An arginine juts from the middle of a helix on the target, the CRISPR-associated endonuclease Cas2 from Betaproteobacteria. More arginines surround it, and a small nonpolar patch of alanine and valine lies at the helix's end. The binder is a helical, 87-residue miniprotein. All structures and binding effects here, however plausible, are computed rather than measured.

Target sequence: MTTTRPRLTRWHIAYDIADPRRLRRVERALAAVGERVHNSLFVCELSAAELSALQTRLDERIDAGADVLRYTPLCRRDEARLRHLGRSASPDRADAWIV

Starting binder, the first reference: PRELFKKIAGAMDDFVDGDISKEELAEQLTILMKENPEAWEKAFKELKQFFGQQLFLAENSGDKEEAELLKEAIEILQSVYDEVANQ

Folding the sequences together gives this model.
């Protein structure tokens, strides 16, 4: 029985990937779950589980020393508070502290 | 975006990236398509179009390894579709 659907949040996912092969791997993963709206920027509508899966995929594909990922929710102030509380110490996580 | 599309596309992308085997991809796709009887035919058509475009991009960039993996992923998707359609 799958009548319960998770809430979706709209995310801007921006990136700056130094290597062409890593860039393709990142863009392929993003394109599977969202739409490119500019060079190096996707908009994705994701549940919490879908966002977590995407973050795991992208973290495995980037070089943390050379690449940048930035996740920004397109949400009202209340939703932005939740992302601040969840990941205060991660240097690889782009959230409201970066933007 | 549709939930089934995103799940199948994620599994296919995981295969192309080398994170799961072709047997694991086939198993995941079979489960996902059988669990979603009203959505799988539309998802199948959209996935073929999406991964066909990804294959075109890989071929034009000269990445033969990615292109071969994309071809395999598309073949597995077709094989699972044919199997599910016969049930």
């Amino acid at each position: 029985m799958t009548t319960t659907r998770p809430r979706l949040t709209r995310w801007h996912i921006a990136y700056d990937i130094a290597d062409p092969r890593r860039l393709r791997r990142v863009e392929r993963a993003l394109a599977a779950v969202g739409e490119r709206v500019h060079n190096s920027l996707f908009v994705c509508e994701l549940s919490a589980a879908e966002l977590s899966a995407l973050q795991t995929r992208l973290d495995e594909r980037i070089d943390a020393g050379a690449d940048v990922l930035r996740y920004t929710p397109l949400c009202r102030r209340d939703e932005a508070r939740l992302r601040h509380l969840g990941r205060s110490a991660s240097p690889d996580r782009a959230d409201a502290w970066i933007v | 975006p549709r939930e089934l599309f995103k799940k199948i596309a994620g599994a296919m992308d995981d295969f192309v990236d080398g994170d799961i085997s072709k047997e694991e991809l086939a198993e995941q796709l079979t489960i996902l398509m059988k669990e979603n009887p009203e959505a799988w035919e539309k998802a199948f058509k959209e996935l073929k179009q999406f991964f066909g475009q990804q294959l075109f991009l890989a071929e034009n960039s000269g990445d033969k390894e990615e292109a071969e993996l994309l071809k395999e992923a598309i073949e597995i998707l077709q094989s699972v579709y044919d199997e599910v359609a016969n049930q």

With Lys6Phe and Asp19Glu, the binder's predicted affinity rises. In its first helix, Lys6 paired with target Glu50 and hydrogen-bonded to the Glu45 backbone. Phe6 keeps only the packing against target Val33 and Glu50, while binder Arg2 takes over the polar contacts. Loop residue 19 no longer sits near the like charge of target Glu60, which may also help. Both substitutions enter the reference.

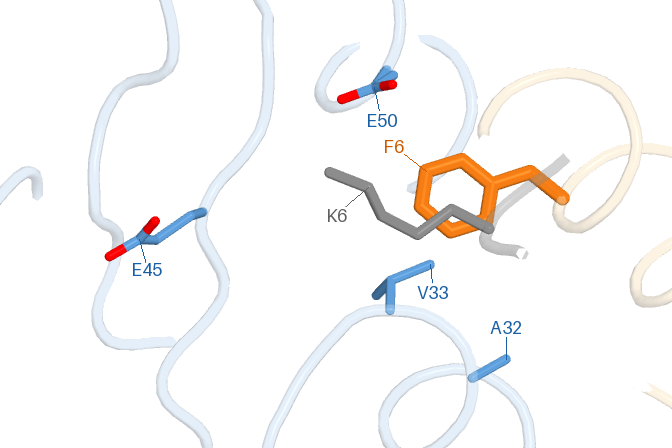
Lys6Phe near target Ala32, Val33, Glu45 and Glu50, with the old side chain gray, the new orange and target residues blue. In every panel, a dashed line is a polar contact in that particular model; some don't hold up in repeat predictions, and the text doesn't count them.

For the Val16Trp and Gln54Glu candidate, we'd expect far weaker binding than the reference's. Both original side chains rest against target Arg28, and no reliable pose emerges without them. Tryptophan may crowd that arginine, but either substitution could be responsible.

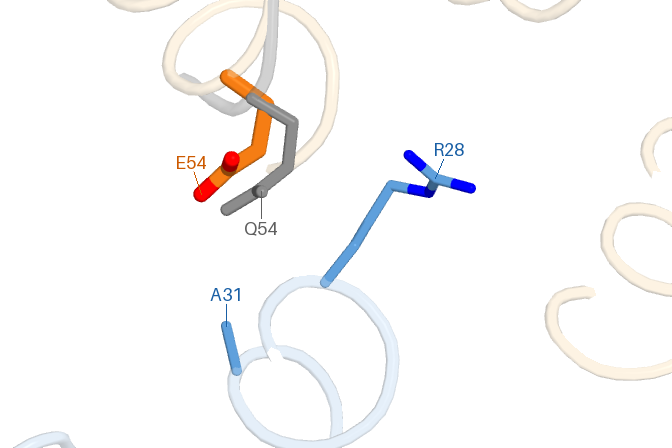
Gln54Glu near target Arg28 and Ala31, with the candidate laid onto the earlier pose.

Status of Arg2Tyr with Phe51Leu: predicted affinity is greatly diminished. The candidate cannot be placed with confidence. Tyrosine cannot reproduce Arg2's salt bridge to target Glu50, while Phe51, in the third helix, only grazed target Arg28. The cause remains unresolved.

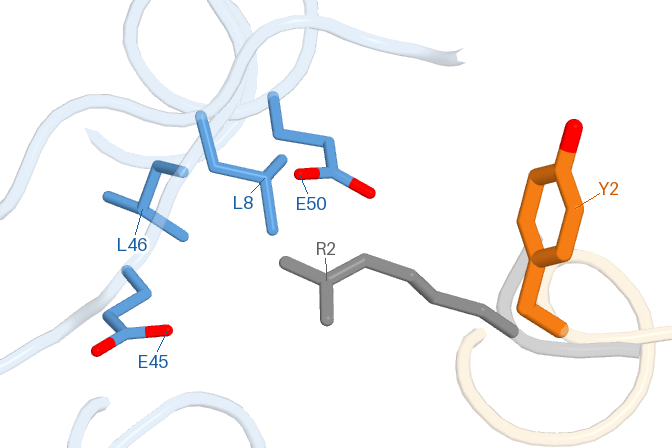
Arg2Tyr near target Leu8, Glu45, Leu46 and Glu50.

Phe5Asn with Ala9Lys is judged by prediction to bind worse than the reference. Phe5 lay against target Ala32, whereas Asn5 makes no lasting contact. Lys9 now packs there and hydrogen-bonds to the backbone, apparently too little to compensate for the lost ring or the added positive charge.

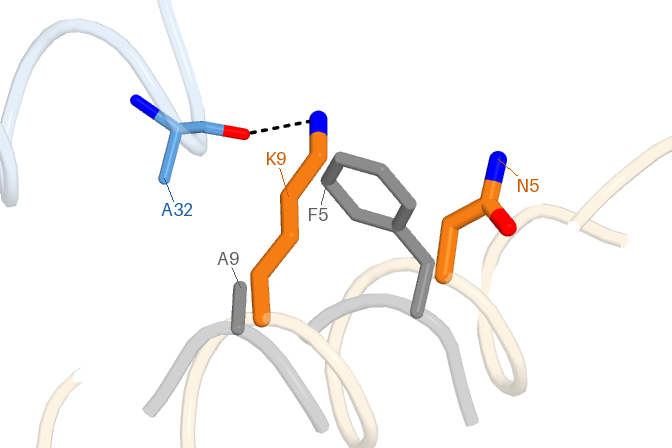
Ala9Lys and Phe5Asn beside target Ala32.

With Asp17Glu and Asp63Glu, modelled binding weakens. Binder Asp17 formed salt bridges with target Arg25, Arg28 and Arg61. The longer glutamate loses the Arg61 bridge, as does binder Asp14, and loop residue Glu63 merely brushes target Arg21. Reach may matter here as well as charge.

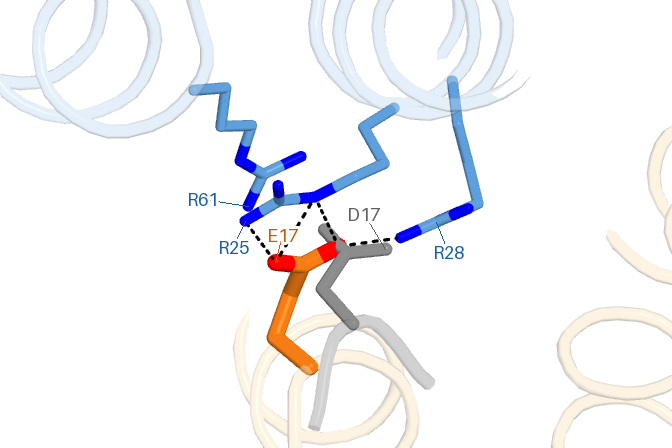
Asp17Glu among target Arg25, Arg28 and Arg61.

Introducing Phe6Trp and Glu66Arg sharply decreases predicted affinity. No dependable pose remains. Glu66, in the binder's fourth helix, paired with target Arg24 and Arg28, so repulsion after the charge reversal is a likely cause, though tryptophan's bulk near target Val33 could contribute.

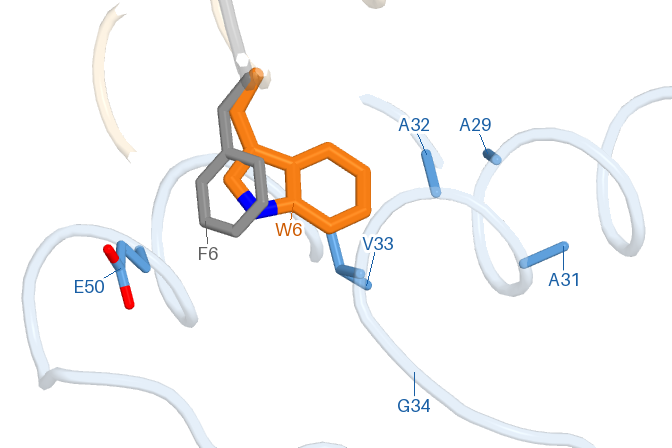
Phe6Trp near target Ala29, Ala31, Ala32, Val33, Gly34 and Glu50, with the candidate laid onto the earlier pose.

With Gln53Glu and Ser61Asp, computed affinity rises. Neither third-helix position had a steady contact before. Binder Asp61 now packs against target Pro20 and forms a salt bridge with Arg24, a plausible source of the gain, while Glu53 just reaches target Arg36. Binder Phe6 spreads onto target Ala32 and Gly34, and Arg2 lets go of its partners. This candidate becomes the reference.

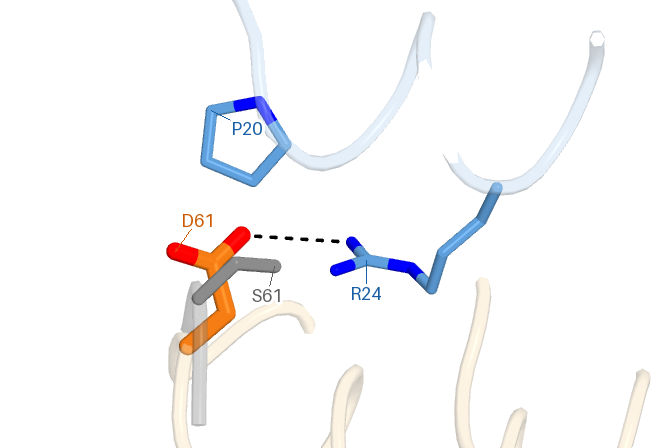
Ser61Asp beside target Pro20 and Arg24, with the old binder laid onto the new pose.

For Phe6Lys with Phe51Met, we'd expect binding on par with the reference's. Lys6 still lies against target Ala32 and Val33, though not Gly34, and Met51 retains the packing on target Arg28. Flexible carbon chains seem able to replace these rings. The reference stands.

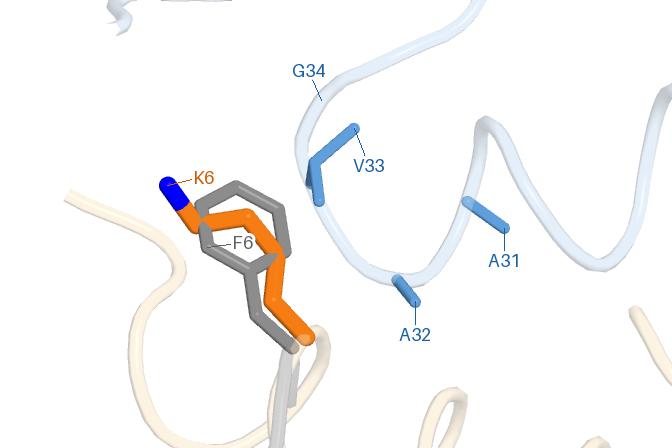
Phe6Lys near target Ala31, Ala32, Val33 and Gly34.

Status of Leu57Asp with Glu66Asp: predicted affinity is far below the reference's. The shorter Asp66 keeps its bridge to target Arg28 but loses the one to Arg24, along with packing on Arg21 and Arg24. Binder Asp57 gives up leucine's faint contact with Arg24, and binder Gln54 loses its hydrogen bond to that arginine's backbone. Negative charge apparently needs the right placement.

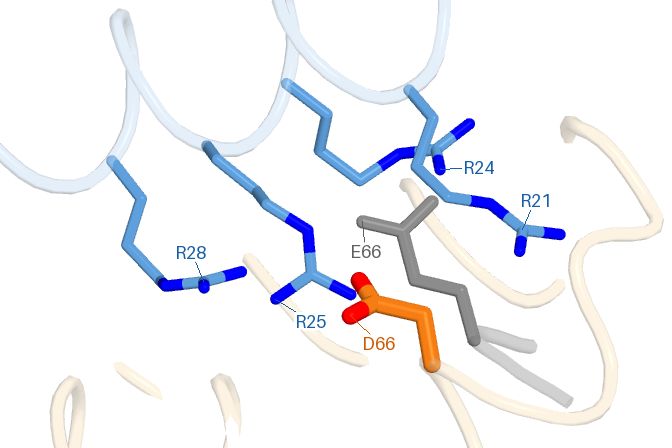
Glu66Asp near target Arg21, Arg24, Arg25 and Arg28.

Asp13Phe with Glu65Val is judged far worse in predicted binding. The model finds no convincing pose. Binder Asp13 bridged to target Arg28, Arg57 and Arg61, and Glu65 to Arg21. Nonpolar replacements can form none of these pairs, which probably explains the loss.

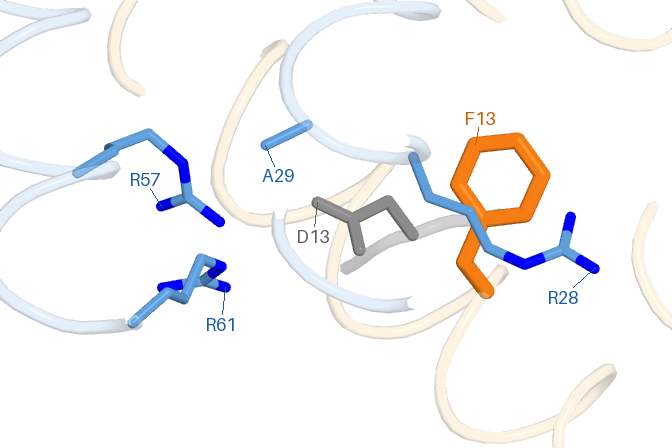
Asp13Phe near target Arg28, Ala29, Arg57 and Arg61.

With Arg2Ala and Phe6Tyr, modelled binding holds steady. Binder Arg2 was by now only skimming target Glu35, so alanine has little to lose. Tyr6 covers target Ala32, Val33 and Gly34 as phenylalanine did. Neither substitution is kept.

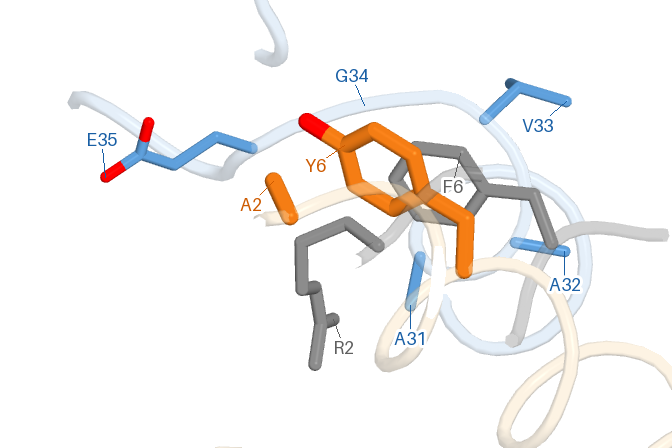
Phe6Tyr and Arg2Ala near target Ala31, Ala32, Val33, Gly34 and Glu35.

Introducing Asp17Tyr and Phe50Ala decreases predicted affinity. Tyr17 packs against target Arg25 and Arg61 and hydrogen-bonds to the Glu60 backbone, but forfeits aspartate's salt bridges. Binder Ala50 no longer reaches target Arg28 and Ala31. Either loss could account for the decline.

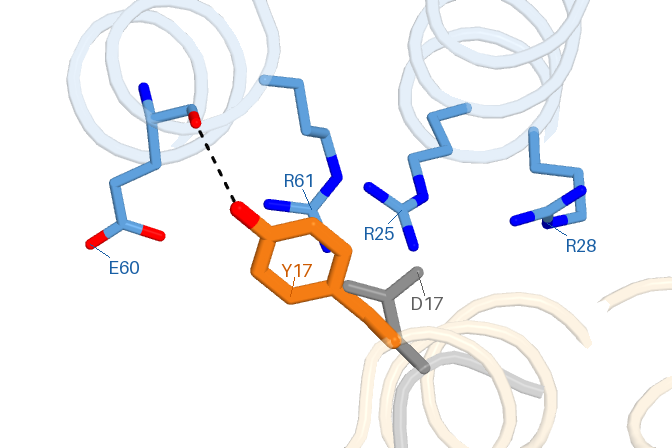
Asp17Tyr near target Arg25, Arg28, Glu60 and Arg61.

With Leu57Arg and Asp63Thr, computed affinity falls steeply. Binder Asp63 paired with target Arg21 and Arg24, and threonine holds neither. Binder Arg57 only grazes target Arg24, as leucine did, but brings a like charge to it. Both changes plausibly erode the electrostatic match.

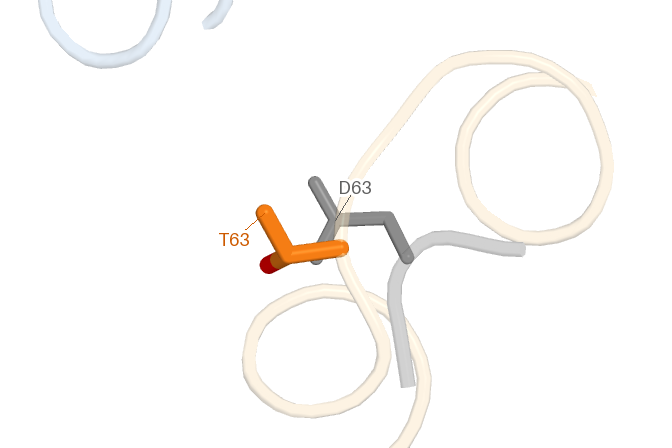
Asp63Thr, with the old binder laid onto the new pose and no target residue close enough to draw.

For Asp14Glu with Phe50Met, we'd expect binding much like the reference's. Binder Met50 preserves the packing against target Arg28 and Ala31. Glu14 trades a salt bridge with target Arg57 for a glancing contact, suggesting that this bridge is dispensable. The reference is unchanged.

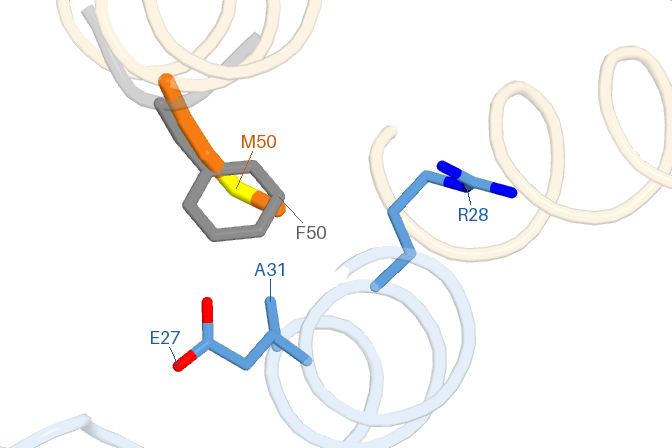
Phe50Met near target Glu27, Arg28 and Ala31.

Status of Ala9Leu with Asp13Leu: predicted affinity is diminished. Binder Leu9 settles against target Ala32, and Leu13 against Arg28, Ala29 and Arg57. However, Asp13's salt bridges vanish, the pose shifts, and binder Asp17 loses its bridge to target Arg25. Nonpolar contact seems a poor substitute for charge pairing here.

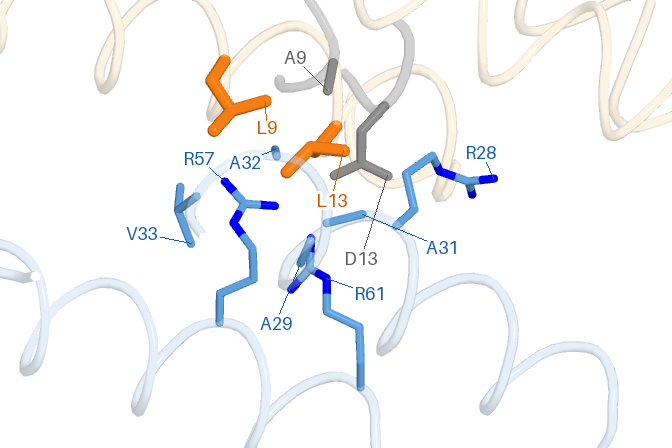
Asp13Leu and Ala9Leu near target Arg28, Ala29, Ala31, Ala32, Val33, Arg57 and Arg61.

Phe5Lys with Phe6Tyr is judged equivalent to the reference in predicted binding. Binder Lys5 exchanges packing on target Ala31 for a salt bridge with Glu35, to which Tyr6 also hydrogen-bonds. These gains may offset the lost ring and binder Glu3's new proximity to that acid. The substitutions are not carried forward.

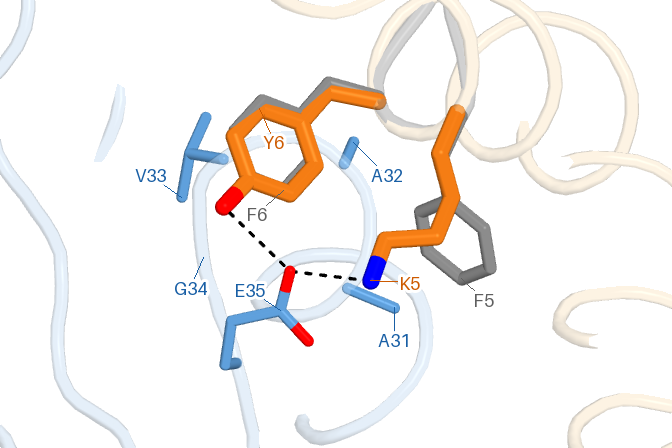
Phe6Tyr and Phe5Lys near target Ala31, Ala32, Val33, Gly34 and Glu35.

With Asp17Asn and Glu66Ser, modelled binding weakens greatly. Binder Asn17 offers hydrogen bonds to target Arg25 and Arg28 in place of salt bridges, Ser66 keeps no steady contact, and the pose shifts. Neutral polar groups apparently cannot replace this pair of acids.

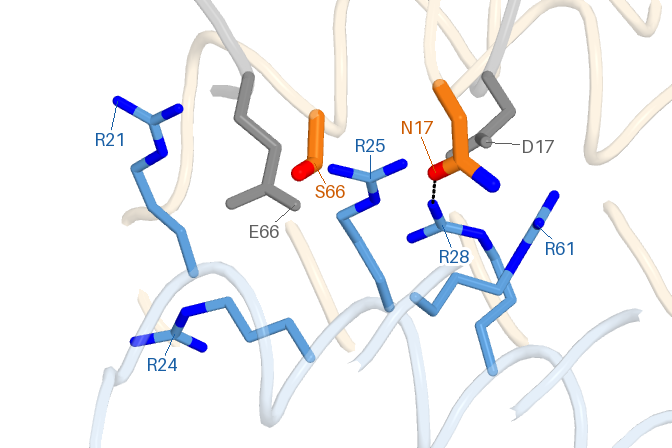
Asp17Asn and Glu66Ser near target Arg21, Arg24, Arg25, Arg28 and Arg61.

The best design overall carries Lys6Phe, Asp19Glu, Gln53Glu and Ser61Asp. It is predicted to bind far better than the start, with a confidently modelled interface.

Final sequence: PRELFFKIAGAMDDFVDGEISKEELAEQLTILMKENPEAWEKAFKELKQFFGEQLFLAENDGDKEEAELLKEAIEILQSVYDEVANQ

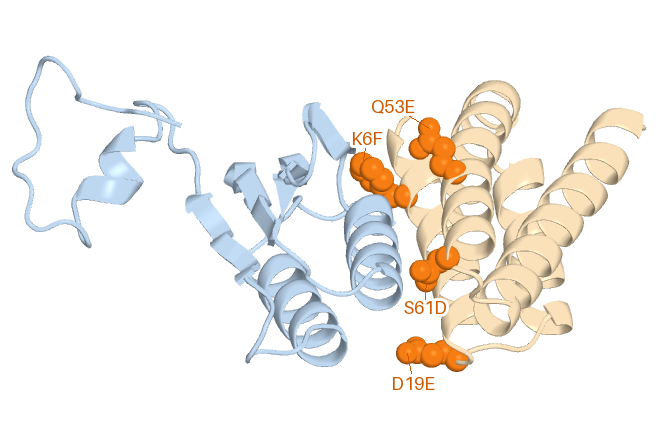
The final complex, with the target pale blue, the binder pale orange and side chains that differ from the start as orange spheres.

The predictions favor a binder that meets this target's arginines with well-placed acids. Binder Asp13 and Asp17 together engage target Arg25, Arg28, Arg57 and Arg61, while binder Asp61, Asp63, Glu65 and Glu66 gather around target Arg21 and Arg24, with Glu66 also reaching Arg28. Length appears to count, with aspartate favored at binder position 17 and glutamate at 66.

Around target Arg28, the models favor packing from binder Val16, Gln54, and phenylalanine or methionine at 50 and 51. The target's Ala31 to Gly34 patch is more permissive, accepting phenylalanine, tyrosine or lysine at binder position 6, and phenylalanine or lysine at 5.

The predictions argue against neutralizing the central acids or pointing positive charge at the arginines, and suggest caution with tryptophan at binder positions 6 and 16. Because every substitution came paired with another, these preferences for individual positions remain inferences.